Target, D-aminoacyl-tRNA deacylase: MKLVVQRVTDASVTVDGAVAGRIGPGIMALVGVTHEDTEEDAAYLADKIVNLRIFDDESGKMNLSLLDTGGEILSVSQFTLYGETKKGRRPNFMNAAKPDQALLLYEKWNELLREKGVKVETGIFGAMMDVQLTNSGPVTLIMDSKQ

Starting binder, a nanobody numbered sequentially along its chain: EVQLQASGGGLVQAGGSLRLSCAASGRTDSILFMAWFRQAPGKEREFVTAINWKAGSTSYTDSVKGRFTISRDNAKNTVYLEMNSLKPEDTAVYYCATGEKPLLNGRFRLSDFDYWGQGTQVTVSS

Modelled complex:
Amino acid sequence: MKLVVQRVTDASVTVDGAVAGRIGPGIMALVGVTHEDTEEDAAYLADKIVNLRIFDDESGKMNLSLLDTGGEILSVSQFTLYGETKKGRRPNFMNAAKPDQALLLYEKWNELLREKGVKVETGIFGAMMDVQLTNSGPVTLIMDSKQ
Amino acid sequence: EVQLQASGGGLVQAGGSLRLSCAASGRTDSILFMAWFRQAPGKEREFVTAINWKAGSTSYTDSVKGRFTISRDNAKNTVYLEMNSLKPEDTAVYYCATGEKPLLNGRFRLSDFDYWGQGTQVTVSS
Repeated sequence: MKLVVQRVTDASVTVDGAVAGRIGPGIMALVGVTHEDTEEDAAYLADKIVNLRIFDDESGKMNLSLLDTGGEILSVSQFTLYGETKKGRRPNFMNAAKPDQALLLYEKWNELLREKGVKVETGIFGAMMDVQLTNSGPVTLIMDSKQ
Repeated sequence: EVQLQASGGGLVQAGGSLRLSCAASGRTDSILFMAWFRQAPGKEREFVTAINWKAGSTSYTDSVKGRFTISRDNAKNTVYLEMNSLKPEDTAVYYCATGEKPLLNGRFRLSDFDYWGQGTQVTVSS
């Protein structure tokens, strides 16, 4: 299971001209699922992302977690994180899980975040989505449960 | 609207201990943080400690780390402040407060807290 994590002052996702999810300060997370993923991969990343020290303290050091700041998560399903680009001009997505499996683990990951006390906003799984954000820093991280 | 009832203040000798409590009532569903602030005579109200109400994550000002512990009882909508190894410098009115907003710039600012208790006096004698 793979994440692209961006620290944001705000983020939103729009589907067909309407806002599907919106957050203030927190994290915009793109979430990719691979065939071998289980609920253990979702649990590992959910615990890791909420405790990751990427928010600034009073002295300007990244010593605070999402939980410390009370920040929110905009969670967006993104199978293209498993895009393979080494061969040819067209990305290969064979490592992305099938839609049914991807939806189950994506929803489990969102549920686990909410159980940790995080407000989770989402897009619409499988929809064409426009994601708008202000990356604060910038701060961008790639997280992989299989590393 | 949230109402806050603070209690447990008193007079204690240096090195002693006190336990404060703050019960919340009313519309508590939107609480993100519960916090303790204090105000010594002639000084500005200052942050002491906070707890993320749902997640349980805790924060402390440097001068109280290792001596004070914040905890919660979600069933009673109550936070506690265990104060150990008390110093004369801890003498203040202690206020509990609730906020619904994430931190900005890593600070628990007075303006981020919407509802305040009446305060309880803590006096630490030398």

Every structure and binding outcome here is a computed prediction, and none has been measured.

## Variant 1: S57R and S111E

All told, the variant with S57R and S111E is predicted to bind much more weakly than the starting design, which remains the baseline. In CDR2, S57 rests against target L67 and hydrogen-bonds to D68. R57 forms a salt bridge with D68 but leaves L67, and binder R107 loses its salt bridge to target E58. Position 111, in CDR3, makes no lasting contact either way, and neither replacement can be blamed alone.

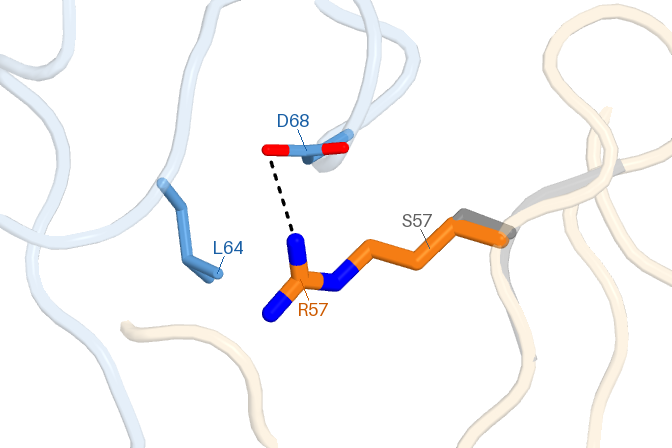
S57R near target L64 and D68, with the old binder overlaid on the new pose (old side chain gray, new orange, target blue). Dashes in these pictures mark polar contacts in a single prediction; the description keeps to bonds found in a majority of the models.

## Variant 2: K54Y

Introducing K54Y sharply lowers the predicted affinity. K54, in CDR2, lies against G117 in a target loop, whereas the tyrosine variant cannot be placed reliably on the target. A rigid ring may fit poorly where a flexible, charged chain sat.

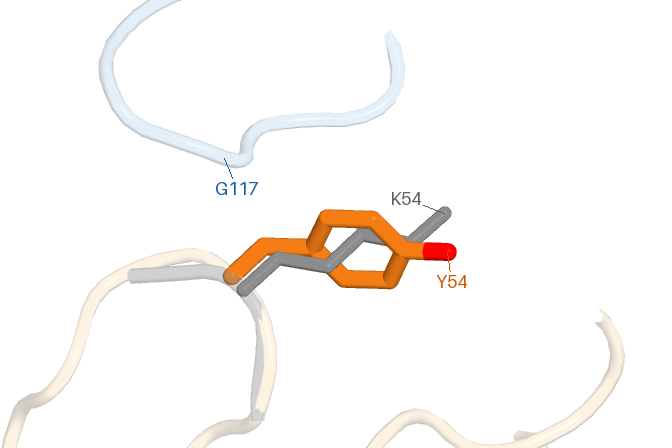
K54Y beside target G117, overlaid on the baseline pose.

## Variant 3: P102R and G106K

Against the baseline, P102R with G106K likely loses on binding by a wide margin. In CDR3, P102 covers target G70 and G71, while G106 only grazes D56, D57, E58 and L64. The variant has no dependable pose, so these long, positive side chains cannot be judged separately.

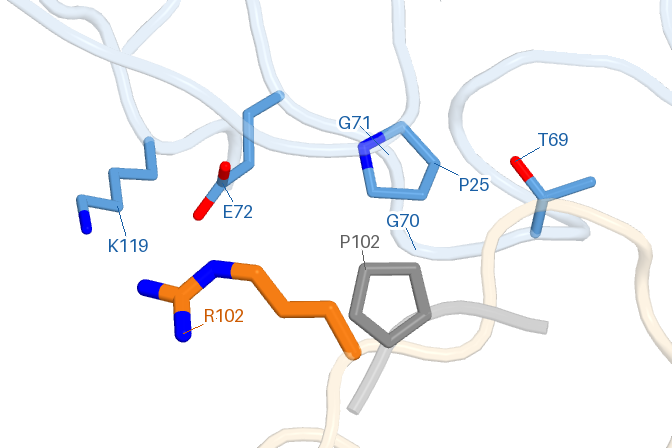
P102R near target P25, G70 and G71, overlaid on the baseline pose.

## Variant 4: P102Q

The P102Q variant is predicted to bind far more weakly. The contact of P102 with target G70 and G71 gives way to an uncertain pose. Proline restrains the backbone and offers a compact nonpolar ring to these exposed glycines, and glutamine probably does neither job.

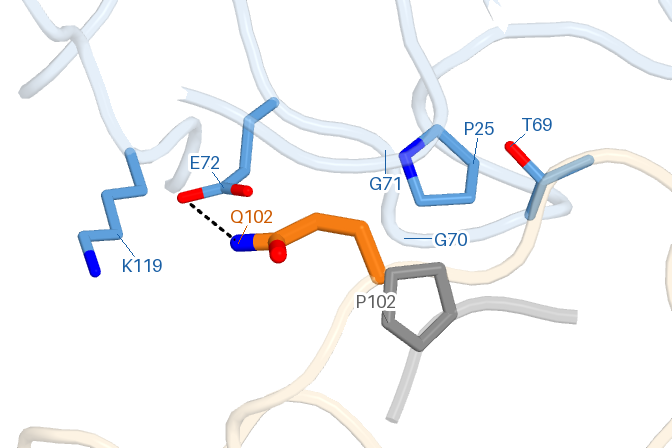
P102Q near target P25, G70 and G71.

## Variant 5: R107I

Introducing R107I into CDR3 greatly reduces the expected affinity. Isoleucine still touches target E58 but cannot form arginine's salt bridge, and binder L103 stops packing against target T69. A branched hydrocarbon seems a poor partner for this acidic loop residue.

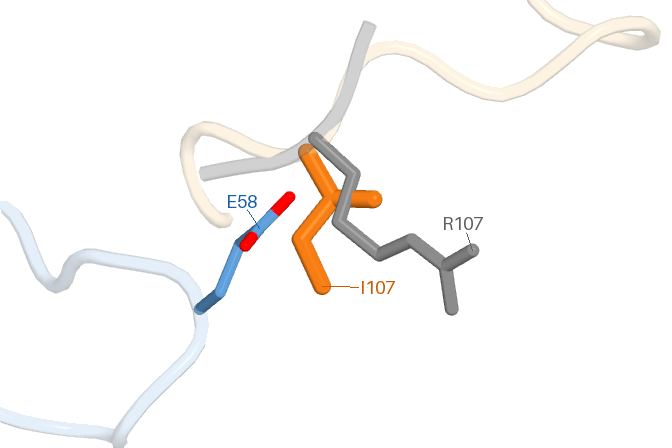
R107I beside target E58.

## Variant 6: L103R and L104E

Against the baseline, L103R with L104E likely wins on binding, and both CDR3 replacements are carried forward. R103 preserves leucine's packing and backbone-to-backbone hydrogen bond with target T69, and adds a hydrogen bond to the backbone of D68. Arginine suits such a helical site in principle, having a nonpolar stem and a tip that donates hydrogen bonds.

E104 gives up leucine's contact with target P25, which binder P102 now touches in place of G71. The salt bridge from binder R107 to E58 also disappears. The new hydrogen bond may explain the gain, but neither replacement is tested alone.

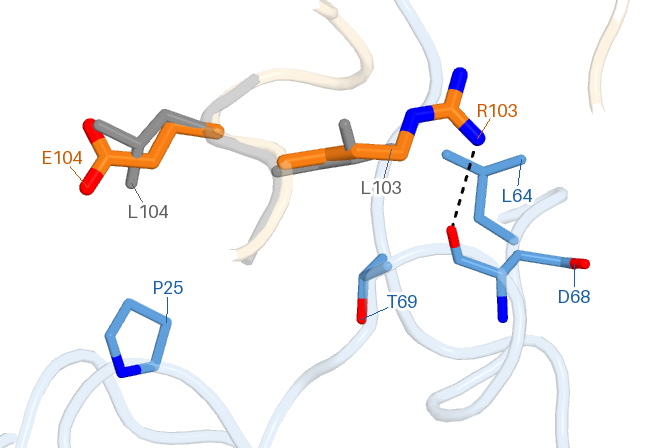
L103R and L104E near target P25, L64, D68 and T69.

## Variant 7: K54L

The K54L variant is expected to bind much more weakly than the new baseline. Lysine's contact with target G117 is replaced by no trustworthy pose. Since leucine and tyrosine both fare badly, lysine's charge or slender shape may matter, though this contact does not reveal which.

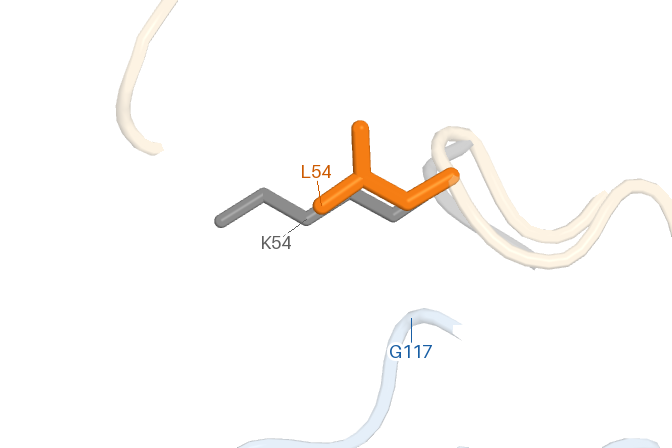
K54L beside target G117, overlaid on the baseline pose.

## Variant 8: S57E and P102I

Introducing S57E and P102I steeply lowers the predicted affinity. In the baseline, S57 meets target L67 and D68, and P102 meets P25 and G70, but the variant's placement is unresolved. Glutamate could repel D68, and isoleucine lacks proline's backbone restraint. Either might be responsible.

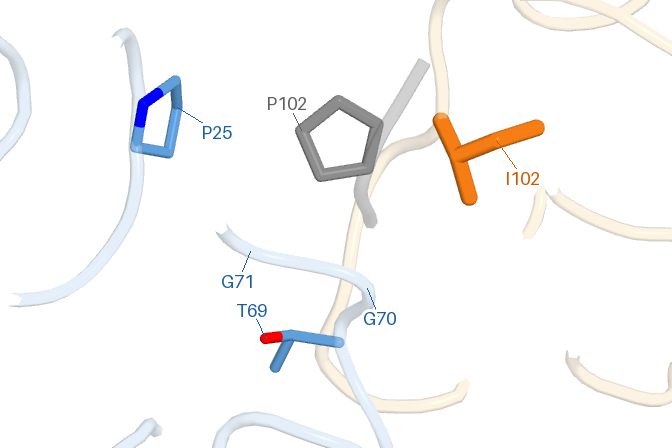
P102I near target P25, T69, G70 and G71, overlaid on the baseline pose.

## Variant 9: R103P and G106R

Against the baseline, R103P with G106R likely loses heavily on binding. R103 hydrogen-bonds to the backbone of target D68 and T69, and the backbone of G106 now bonds to that of D56, in a target strand. No credible pose survives. Proline lacks both arginine's polar tip and a backbone NH, while arginine at 106 may crowd the strand.

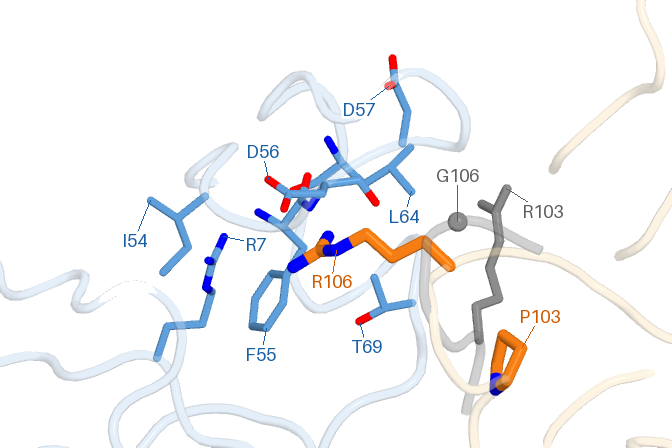
R103P and G106R near target D56, D57, L64 and T69, overlaid on the baseline pose.

## Variant 10: N52R and G106L

Taken together, N52R and G106L give a variant predicted to bind far more weakly. N52, in CDR2, hydrogen-bonds to the backbone of target L67, and G106 to that of D56. The variant does not dock convincingly. Both replacements add bulk close to the target's main chain, so crowding at either site is plausible.

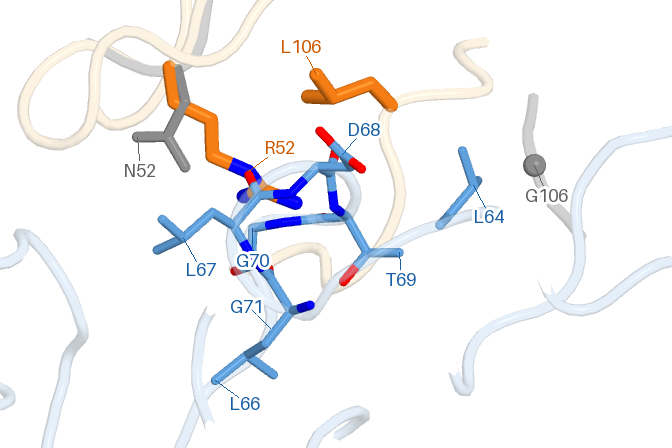
N52R and G106L near target L64, L67, D68 and T69, overlaid on the baseline pose.

## Variant 11: F33K

Introducing F33K into CDR1 causes a large drop in computed affinity. F33 lies against target T69 and G70, where a helix gives way to a loop, and with lysine the pose becomes uncertain. A flat aromatic face probably covers this patch better than a flexible, charged chain.

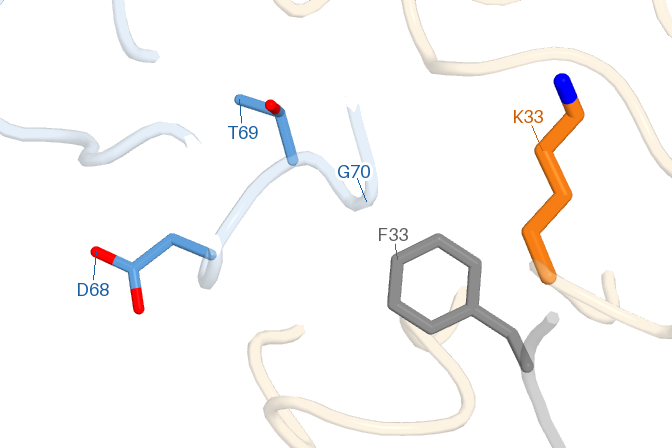
F33K near target D68, T69 and G70.

## Variant 12: S57R

Against the baseline, S57R likely wins on binding and is carried forward. Serine touches target L67 and hydrogen-bonds to D68. Arginine packs against both, forms a salt bridge with D68 and reaches N51 and S65 with new hydrogen bonds. Its length and positive charge appear well matched to this polar, acidic patch.

The same replacement fares badly in variant 1, where it misses N51, S65 and L67. That variant also carries S111E and lacks L103R and L104E, so either difference could explain the contrast.

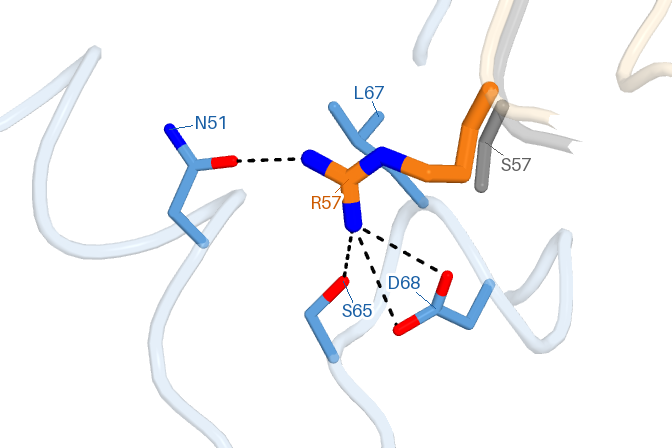
S57R among target N51, S65, L67 and D68.

## Variant 13: F33Y and R103L

The variant with F33Y and R103L is predicted to bind much more weakly. In the baseline, both positions contact target T69, with F33 also touching G70 and R103 bonding to D68. The variant has no reliable pose. Restoring leucine removes arginine's hydrogen-bonding tip, but the starting design docks with leucine, so tyrosine's added hydroxyl may also contribute.

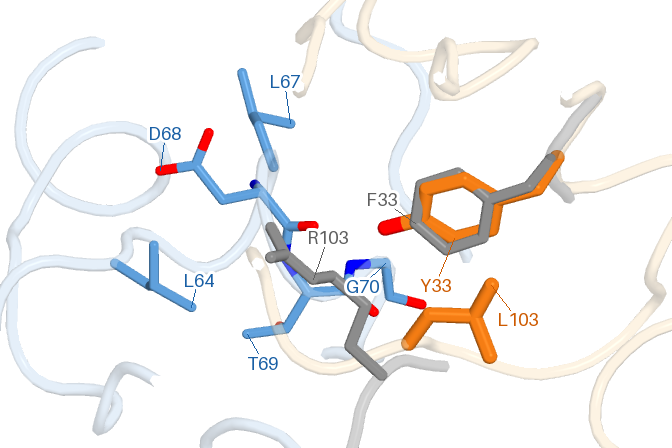
F33Y and R103L near target D68, T69 and G70, overlaid on the baseline pose.

## Variant 14: R103Q and R107K

Introducing R103Q and R107K strongly reduces the predicted affinity. Q103 retains the backbone hydrogen bond with target T69 but loses the packing there and the bond to D68. K107 still touches E58, yet the binder shifts and its P102 leaves target P25. The shorter glutamine may lack the necessary reach, although the lysine could share the blame.

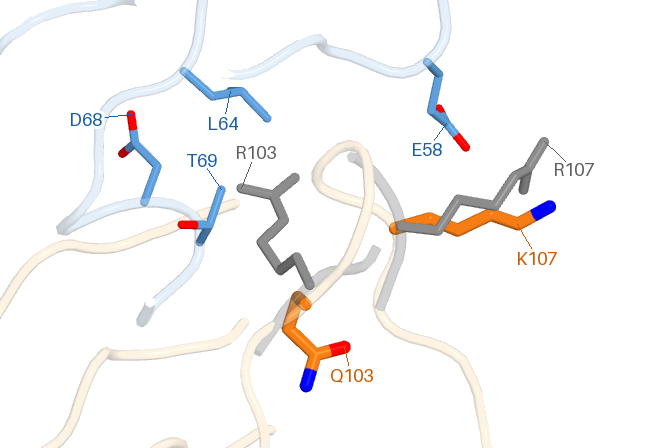
R103Q and R107K near target E58, L64, D68 and T69.

## Variant 15: R107W

Against the baseline, R107W likely loses badly on binding. Tryptophan touches target E58, as arginine does, but the binder moves. Its L32 leaves target G70, and its R57 loses the hydrogen bonds to N51 and S65. Together with R107I, this suggests that merely touching E58 is not enough, and that arginine helps position the binder even without a steady salt bridge.

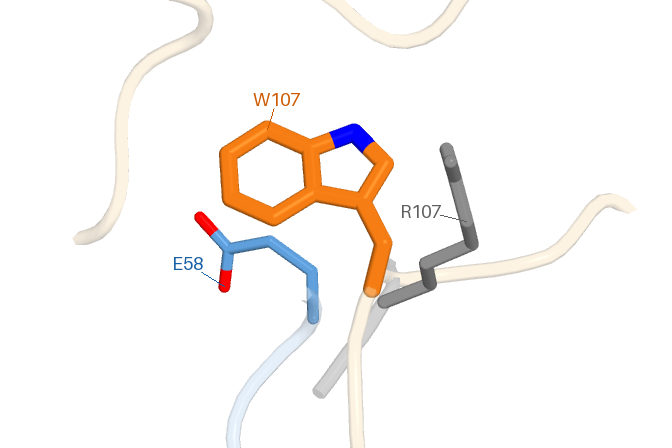
R107W beside target E58.

## Variant 16: N52Y and K54A

Overall, the variant with N52Y and K54A is expected to bind far more weakly. The baseline's N52 bonds to the backbone of target L67 and its K54 touches G117, while the variant cannot be positioned with confidence. Tyrosine may be too large and alanine too short, but their effects are not separated.

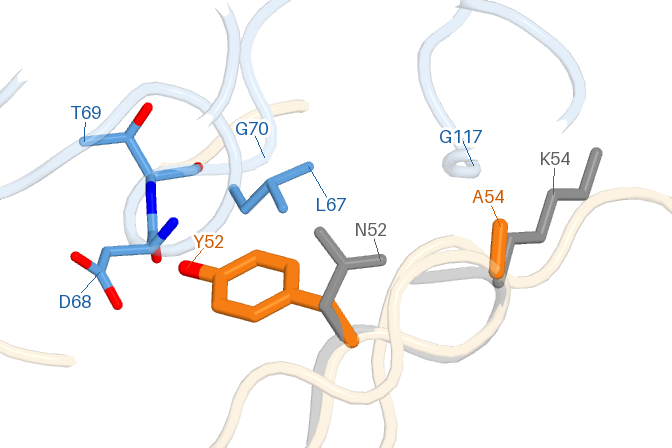
N52Y and K54A near target L67, D68 and G117, overlaid on the baseline pose.

## Variant 17: P102F and R103Y

Introducing P102F and R103Y greatly lowers the modelled affinity. The original pair spans target P25 and the stretch from D68 to G70, but the variant yields no convincing pose. Adjacent aromatic rings may crowd this surface, and they also sacrifice proline's restraint and arginine's polar tip.

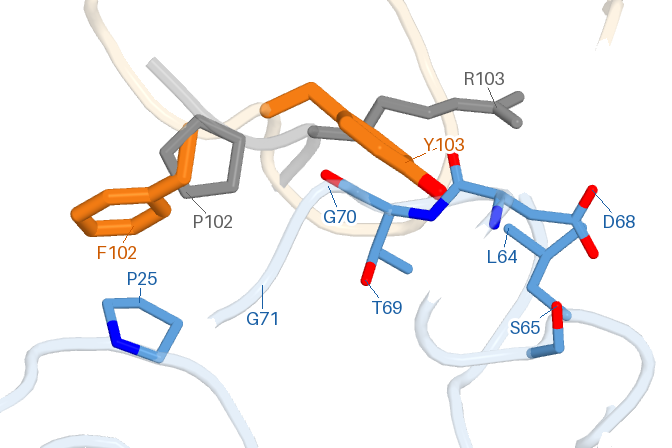
P102F and R103Y near target P25, D68, T69 and G70, overlaid on the baseline pose.

## Variant 18: G106E

Against the baseline, G106E likely loses by a wide margin on binding. G106 only brushes target D56, D57, E58 and L64, yet glutamate leaves the pose undetermined. Repulsion from the acidic residues is plausible. However, variants with lysine, arginine or leucine here also fare badly, albeit with other replacements, so the position may need glycine's small size or flexibility.

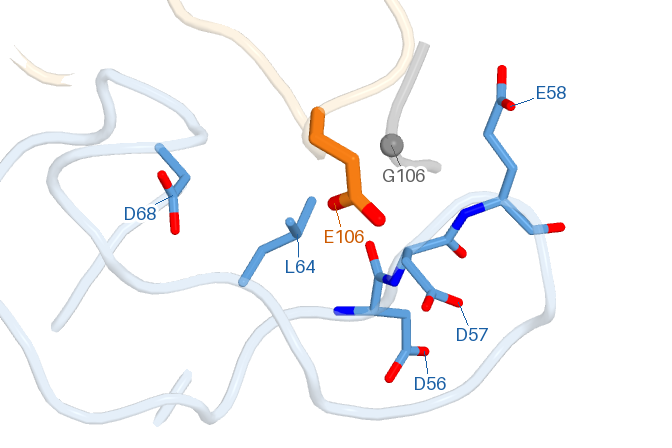
G106E near target D56, D57, E58 and L64, overlaid on the baseline pose.

## What the target favors

The best design is variant 12, which carries S57R, L103R and L104E. It has a confidently modelled interface and is predicted to bind far more strongly than the starting design.

Final sequence: EVQLQASGGGLVQAGGSLRLSCAASGRTDSILFMAWFRQAPGKEREFVTAINWKAGRTSYTDSVKGRFTISRDNAKNTVYLEMNSLKPEDTAVYYCATGEKPRENGRFRLSDFDYWGQGTQVTVSS

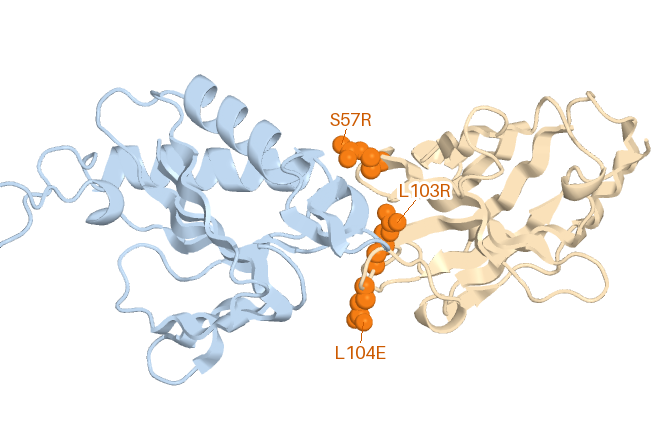
The final complex, with the target pale blue, the binder pale orange and side chains that differ from the start shown as orange spheres.

The predictions favor a binder centered on target L67 through G71. On the binder, they favor arginine at 57, pairing with D68 and reaching N51 and S65, and arginine at 103, bonding to the D68 and T69 backbone. The latter's benefit is seen only alongside E104, which makes no lasting contact. Nonpolar L32, F33, A55 and P102 supply the packing, particularly around target G70, while the small, polar N52 bonds to the backbone of L67.

Around this core, the predictions favor keeping binder K54 against target G117, R107 against E58 and G106 near D56. They disfavor charge in place of the ring at 33, hydrophobic replacements at 54 or 107, loss of the proline at 102, and added side chains at 106.